# Editing a nanobody against an ASCH domain-containing protein

The target is an ASCH domain-containing protein: MDKLFKMHTFNIDKKWLDLIKSGEKKSEIRRYYLPLEGKKVGLMNNDTDKIELIITIGIILDLKELEPEDLELIFEEAKIDEEFKKYYPCNYLYTIKKVETVH

The starting binder is a 123-residue nanobody (VHH): QVQLQESGGGLVQAGGSLRLSCAASERDDNIKGMGWFRQAPGREREFLAQIGWSGRFTYYAESVKDRTTISRDNAKNTVYLEMNNLNADDTGIYFCAASTFFLLALRGKLDYWGQGTQVTVSS

Co-folded model of the target and the binder:
Amino acid sequence: MDKLFKMHTFNIDKKWLDLIKSGEKKSEIRRYYLPLEGKKVGLMNNDTDKIELIITIGIILDLKELEPEDLELIFEEAKIDEEFKKYYPCNYLYTIKKVETVH
Amino acid sequence: QVQLQESGGGLVQAGGSLRLSCAASERDDNIKGMGWFRQAPGREREFLAQIGWSGRFTYYAESVKDRTTISRDNAKNTVYLEMNNLNADDTGIYFCAASTFFLLALRGKLDYWGQGTQVTVSS
Repeated sequence: MDKLFKMHTFNIDKKWLDLIKSGEKKSEIRRYYLPLEGKKVGLMNNDTDKIELIITIGIILDLKELEPEDLELIFEEAKIDEEFKKYYPCNYLYTIKKVETVH
Repeated sequence: QVQLQESGGGLVQAGGSLRLSCAASERDDNIKGMGWFRQAPGREREFLAQIGWSGRFTYYAESVKDRTTISRDNAKNTVYLEMNNLNADDTGIYFCAASTFFLLALRGKLDYWGQGTQVTVSS
């Protein structure tokens, strides 16, 4: 049992949640940096307001200074599409080290 | 098929430096990232550093970032690792690795590994 009972939560659409659950999506892109390296994060389904997965964050990478060709590879690996990139600031990559299903 | 060969290992005094090379046997355009791992006896392999295709992107494990440099020479298909201020905890086998994925830290299994080169830090 973790000594900290509070856990950070990311809200996420079902589409992305399912890709993380399947293992196809191994990283998450967010606007803000939070110091979550090695920490557990709950993924809350936007439609149900329930945490469905607990992930362990690996590394967090600042994307703002990357060359365009490197950034494009990161976007492909994060499974984000052109619409996501168009509407959301893609500033930080959070790698997913472990995925646990909440039962 | 790409083969990776490390060199530059050996016996090093505490407080000294290591300078490792990793030569790739041929160019493979599908390789998107290269980097270095190490393994101490009885421990799991740990990530140290990676360098991206452009050569400008580098990423370092937090535990070594202040004393470690990764670089590459595209003309020689070679990646280099330099680490300073060595101590006994740096003893282990150092492996070069390559992946068709840009971020080596995302992979539990990488596509290519070298045979490893032993680094031993003596007091």

The target site combines helical residues (Glu69, Asp70, Leu73, Ile74, Glu77), strand residues (Ser27, Ile59, Leu61, Leu93, Thr95) and loop residues (Lys26, Leu66, Glu67), setting hydrophobic side chains among acidic ones. Numbering is sequential along each chain and follows no antibody scheme.

All complexes here are models, and all binding outcomes are predictions drawn from them. Each candidate is compared with its parent, the best design up to that point.

## 1. What do F57Y, L103G, L106V and R107Y do together?

The candidate is inferior by the score and cannot be placed reliably. In the parent, binder Phe57 and Leu103 share target Leu61, binder Leu106 meets target Thr95, and binder Arg107 grazes target Lys26. Shrinking both CDR3 leucines may remove useful hydrophobic surface, though no edit is isolated.

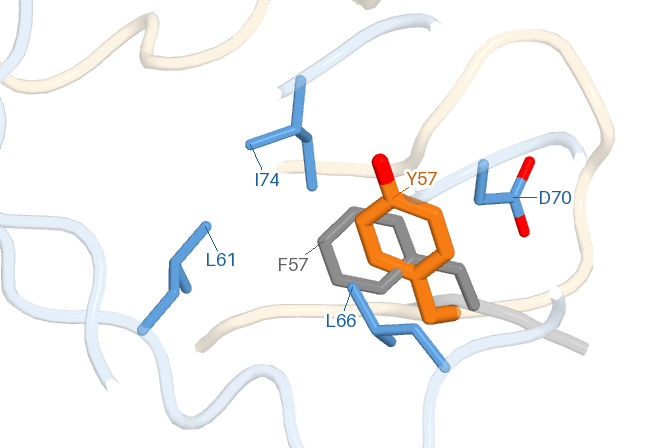
F57Y near target Leu61 and Leu66, with the old side chain gray, the new one orange and target residues blue. In every panel, a dashed line is a polar contact in that particular model; the description keeps to bonds found in a majority of the models.

## 2. How does K109N compare?

By the score it is about level, so the parent stays. Neither lysine nor asparagine at this CDR3 position keeps contact with the target. A new contact between binder Trp53 and target Glu69 brings no evident gain.

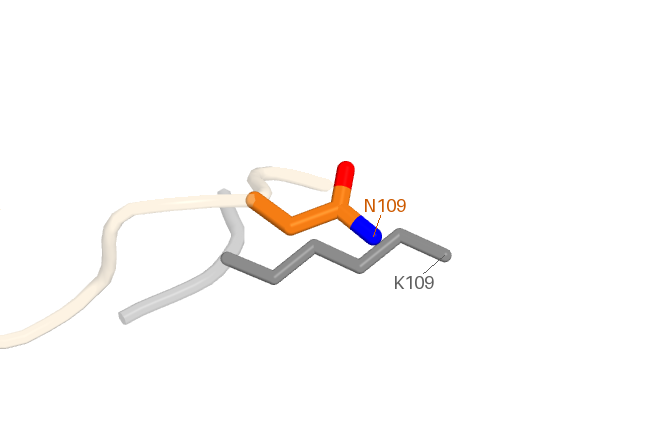
K109N, with no target residue close enough to draw.

## 3. What comes of F101W with L103F?

The pair is inferior by the score. Binder Phe101 lies against target Glu77, and binder Leu103 against target Leu61. Enlarging both could crowd CDR3, but the candidate's position is too uncertain to tell.

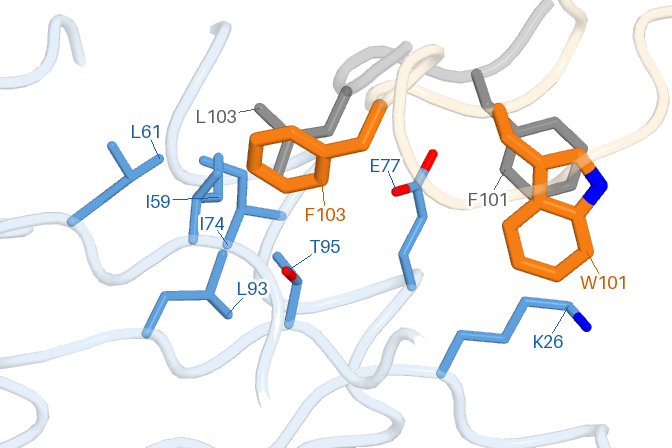
L103F and F101W near target Lys26, Leu61 and Glu77.

## 4. How do Y59D and A105P fare?

They are inferior by the score, with no dependable placement. In CDR2, binder Tyr59 covers target Ile59 and Leu61, a nonpolar surface that probably suits aspartate poorly. Binder Ala105 only brushes target Ile59, but proline there could also bend CDR3.

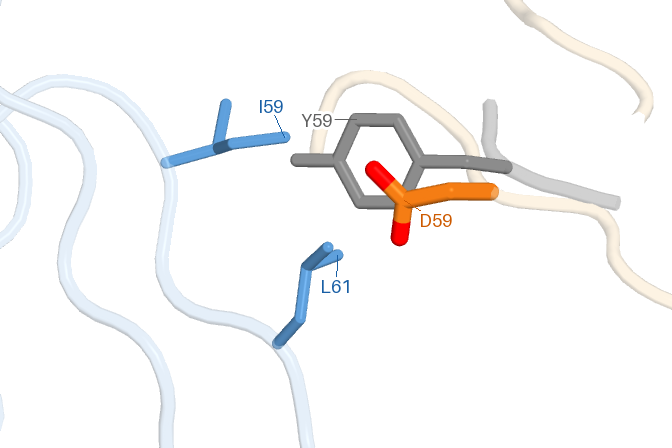
Y59D beside target Ile59 and Leu61.

## 5. What about F57Y, L103I, A105L and L106F?

This set is inferior by the score, and its binding geometry is unresolved. The original binder residues line target Ile59, Leu61, Leu66 and Thr95. Extra bulk at 105 and 106, or the new hydroxyl at 57, may fit badly there.

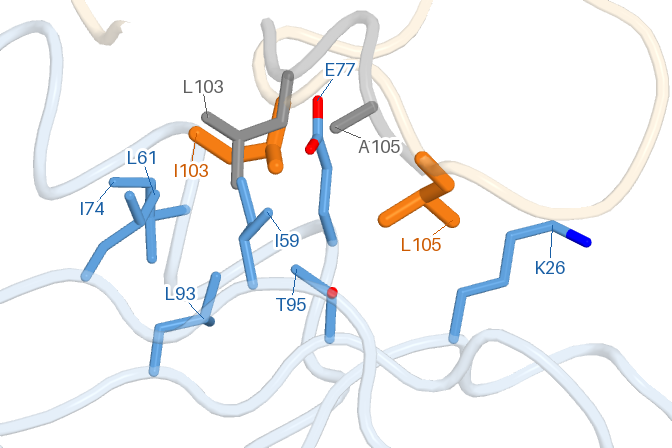
L103I and A105L near target Ile59, Leu61 and Thr95.

## 6. Where do G52S, F101W, L103I and K109N lead?

The candidate is superior by the score and becomes the parent. Binder Trp101 keeps target Glu77 and also reaches target Lys26. Binder Ile103 lies against target Ile74, where leucine met Leu61, and its backbone hydrogen-bonds to target Glu77.

Binder Arg56 moves its salt bridge from target Glu67 to Asp70, while binder Ser54 loses its hydrogen bond to that aspartate. Binder Ser52 and Asn109 make no lasting contact. A better-seated CDR3 is a plausible explanation, yet F101W and L103I each appeared in an inferior candidate, so context seems to matter.

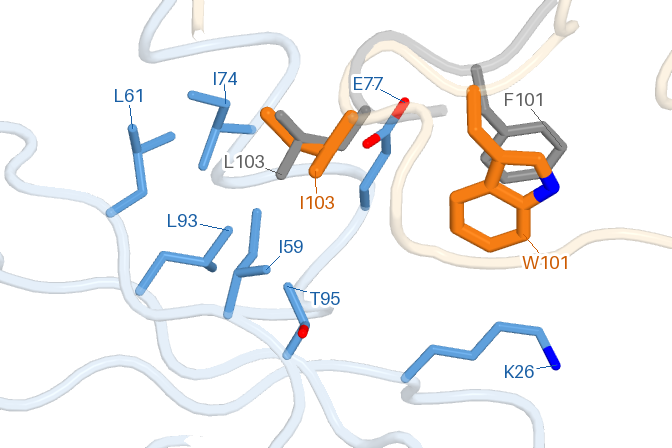
L103I and F101W near target Lys26, Ile74 and Glu77.

## 7. What happens with F102L and I103Q?

The result is far inferior by the score, without a trustworthy pose. Binder Phe102 covers target Asp70, Leu73 and Ile74, and binder Ile103 shares Ile74. A smaller residue followed by a polar one may weaken this hydrophobic core.

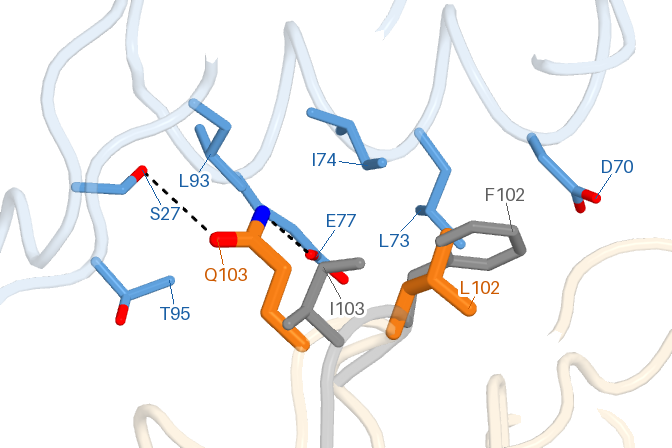
I103Q and F102L near target Leu73, Ile74 and Glu77.

## 8. How does the pair K32D and R56E do?

By the score it is far inferior, and no reliable complex emerges. In the parent, binder Lys32 in CDR1 rests on target Leu73, and binder Arg56 forms salt bridges with target Glu69 and Asp70. Reversing both charges probably sets up repulsion with the acidic helix.

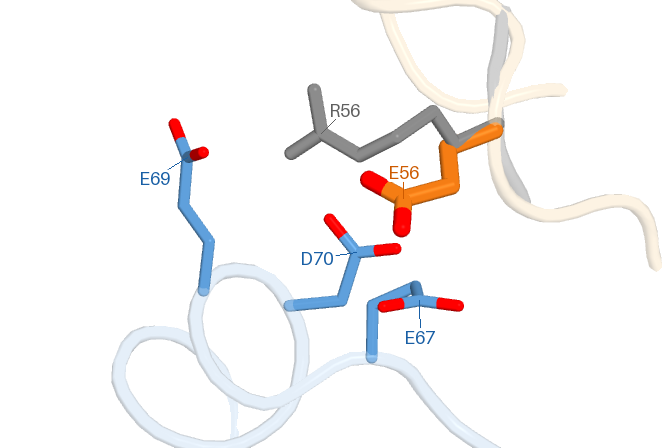
R56E, laid onto the parent's pose, near target Glu67, Glu69 and Asp70.

## 9. What follows from W53R and R56H?

This pair is superior by the score and is carried forward. Binder Arg53 lightly touches target Leu73, where tryptophan had no persistent contact. Binder His56 rests against target Glu67, giving up arginine's salt bridges.

Elsewhere, binder Lys32 pairs with target Glu77, binder Ser52 hydrogen-bonds to target Asp70, and binder Ser54 meets target Glu69. Binder Ile103 loses target Ile74 and its backbone bond to Glu77. The gain may come from this rearrangement, in which CDR2 still keeps an arginine near the acids.

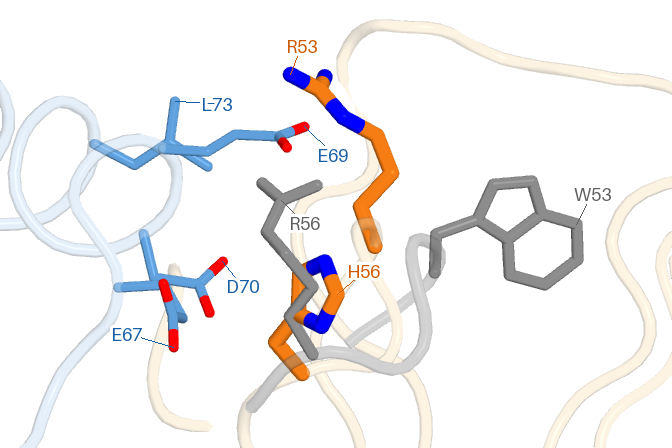
R56H and W53R near target Glu67, Glu69, Asp70 and Leu73.

## 10. What is the effect of F102L with I103F?

The candidate is inferior by the score. Binder Leu102 keeps target Ile74 and the backbone bond to Glu77 but lets go of Asp70 and Leu73. Binder Phe103 adds target Leu93 to isoleucine's contacts with Ile59, Leu61 and Thr95, while binder Lys32 loses its salt bridge. Gains on the strands, and new contacts from binder Phe57 and Arg107, apparently do not offset the looser hold on the helix.

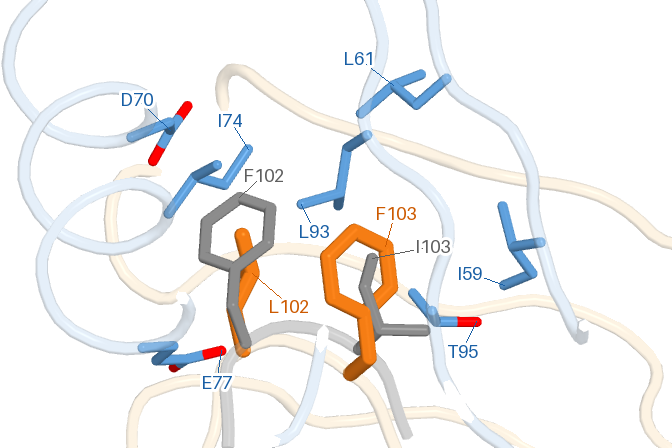
I103F and F102L near target Leu61, Ile74 and Leu93.

## 11. How does F102W fare alone?

It is inferior by the score. The binder's tryptophan keeps phenylalanine's contacts, extends to target Leu61 and Leu66, and hydrogen-bonds to target Asp70. However, binder Ile103 loses target Ile59 and Leu61, and binder Lys32 loses its salt bridge. The larger ring seems to gain surface at its neighbor's expense.

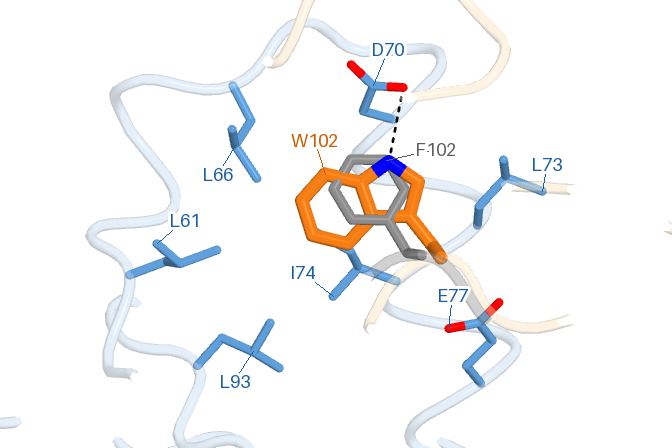
F102W among target Leu61, Leu66, Asp70, Leu73 and Ile74.

## 12. What does F102I bring?

The edit is superior by the score and gives the new parent. Binder Ile102 retains target Asp70, Leu73, Ile74 and the backbone bond to Glu77, and now also presses against that glutamate. Binder Ile103 regains target Ile74 and its own backbone bond to Glu77, and binder Phe57 reaches target Asp70.

The compact, branched side chain probably lets CDR3 settle closer to the helix. That appears to outweigh losing the binder's Lys32 salt bridge and its contacts from Ser54 to target Glu69 and from Ile103 to target Ile59.

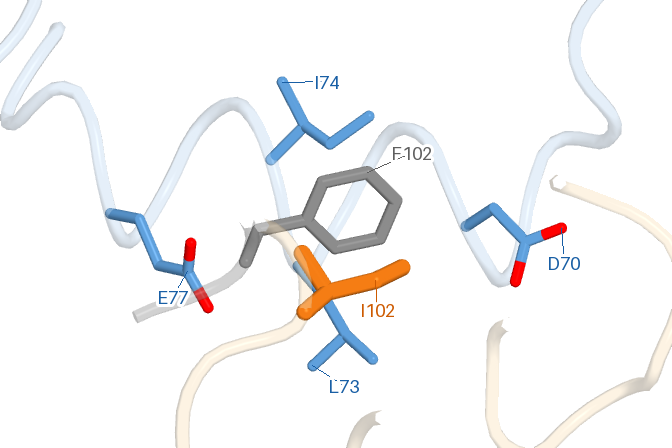
F102I against target Asp70, Leu73, Ile74 and Glu77.

## 13. What do S52Y, S54Y, Y59L and I103T yield?

Together they are far inferior by the score, and the binder's placement is unclear. Both binder serines hydrogen-bond to target Asp70, where tyrosines may be too bulky. The other edits shrink binder side chains that cover target Leu61.

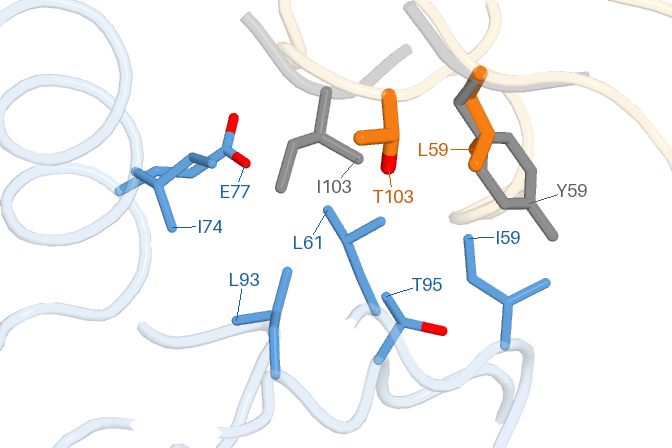
I103T and Y59L near target Ile59, Leu61 and Ile74.

## 14. How do S52K, Y59F, T100N and I102F compare?

By the score they are far inferior, with no credible pose. Lysine could complement target Asp70 in charge but may be too long to replace binder Ser52. I102F undoes a favorable edit, while binder Tyr59 loses its hydroxyl and binder Thr100 was only grazing target Glu77. Their separate effects are unknown.

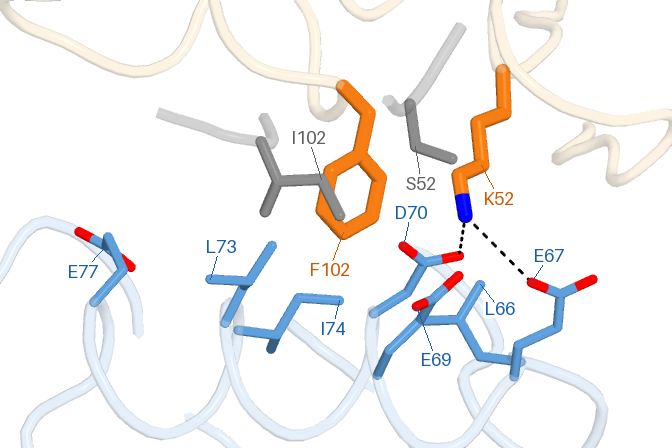
I102F and S52K near target Asp70, Leu73 and Ile74.

## 15. What results from R53K, H56Y, Y59R and I103A?

This candidate is far inferior by the score and cannot be positioned with confidence. In the parent, binder Arg53 now forms a salt bridge with target Glu69, and binder His56 meets target Glu67. Both are altered, but the likelier cost is putting arginine and alanine where binder Tyr59 and Ile103 cover the target's hydrophobic strands.

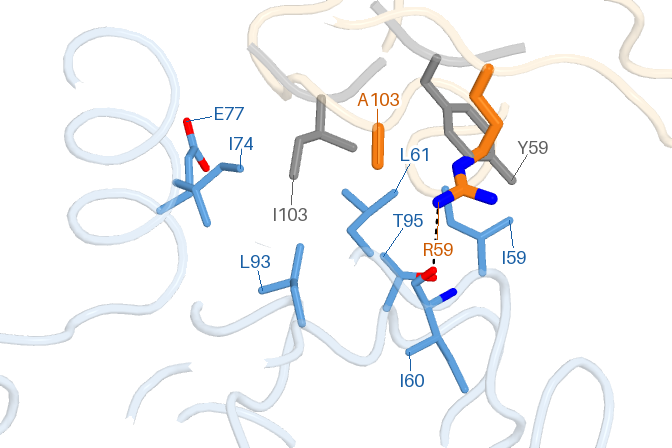
I103A and Y59R near target Ile59, Leu61 and Leu93.

## 16. Where do Y59D, T100S, I102F and I103N leave the design?

They leave it far inferior by the score. Binder Asp59 loses tyrosine's hold on target Ile59 and Leu61. Binder Asn103 touches target Ile59 and hydrogen-bonds to Thr95, but abandons Leu61, Ile74, Leu93 and the backbone bond to Glu77. Binder Phe102 stays on the helix, and binder Ser100 still skims target Glu77. The new polar bond seems a poor trade for the hydrophobic cover lost.

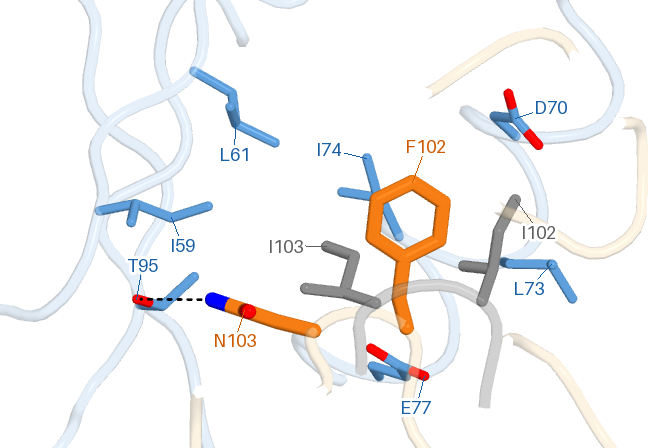
I102F and I103N near target Ile59, Leu61, Ile74 and Thr95.

## 17. What does K32G do by itself?

It is far inferior by the score, leaving no dependable pose. Binder Lys32 leans on target Leu73 and supplies positive charge near the acidic helix. Glycine removes both features and may loosen CDR1, so the contact alone may understate the lysine's role.

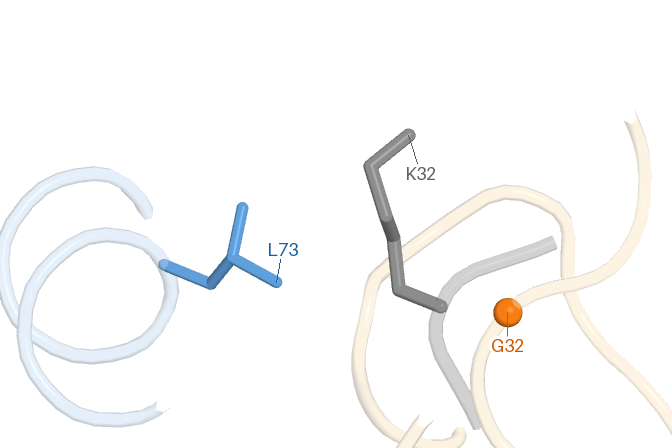
K32G, laid onto the parent's pose, beside target Leu73.

## 18. How does I102V turn out?

By the score, valine is inferior. It keeps target Leu73, Ile74 and Glu77, including the backbone bond, but no longer reaches Asp70. One carbon shorter than isoleucine, it probably underfills this spot.

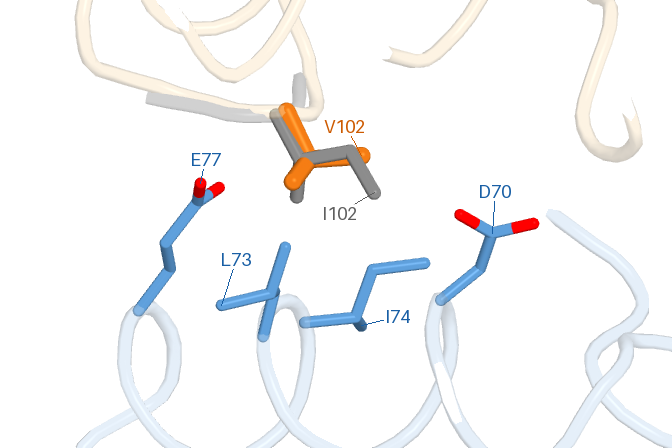
I102V near target Asp70, Leu73, Ile74 and Glu77.

## 19. What is the outcome of S54E?

The edit is far inferior by the score. Binder Ser54 hydrogen-bonds to target Asp70, whereas glutamate finds no stable partner, and binder Ile103 also slips off target Leu61. Candidate 6 advanced despite losing that hydrogen bond, so repulsion from target Glu69 and Asp70 is probably part of the cost.

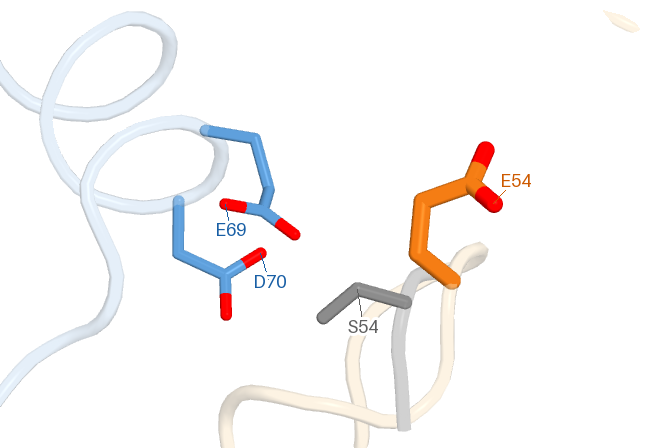
S54E near target Glu69 and Asp70.

## What does this target want from a binder?

The best design overall is candidate 12: QVQLQESGGGLVQAGGSLRLSCAASERDDNIKGMGWFRQAPGREREFLAQISRSGHFTYYAESVKDRTTISRDNAKNTVYLEMNNLNADDTGIYFCAASTWIILALRGNLDYWGQGTQVTVSS

It carries G52S, W53R, R56H, F101W, F102I, L103I and K109N. It is far superior to the start by the score, and its predicted interface is moderately confident.

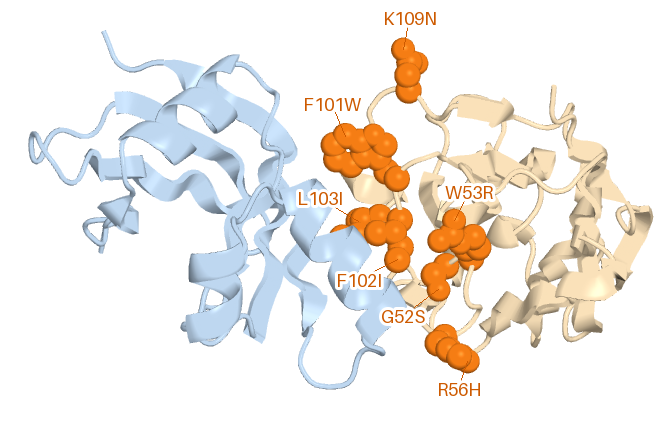
The final complex, with the target pale blue, the binder pale orange and the changed side chains as orange spheres.

The predictions favor a hydrophobic CDR3 fitted to the target's helix. Binder Ile102 and Ile103 share target Ile74, and both backbones hydrogen-bond to target Glu77. Size matters at 102, where single edits favor isoleucine over phenylalanine, tryptophan and valine. Beside them, binder Trp101 spans target Lys26 and Glu77, and binder Leu106 covers target Lys26, Ser27 and Thr95.

In CDR2, the favored design lays aromatic Phe57 and Tyr59 over target Leu61. Toward the acids it presents small hydrogen-bond donors, Ser52 and Ser54, to target Asp70, along with Arg53 to target Glu69 and His56 to target Glu67. In CDR1 it keeps Lys32 against target Leu73.

The predictions disfavor glutamate at binder position 54 and glycine at 32. Less certainly, since these edits came in groups, they argue against other acids facing the helix, bulky replacements for the serines, charge at 59, and tiny or polar residues at 103.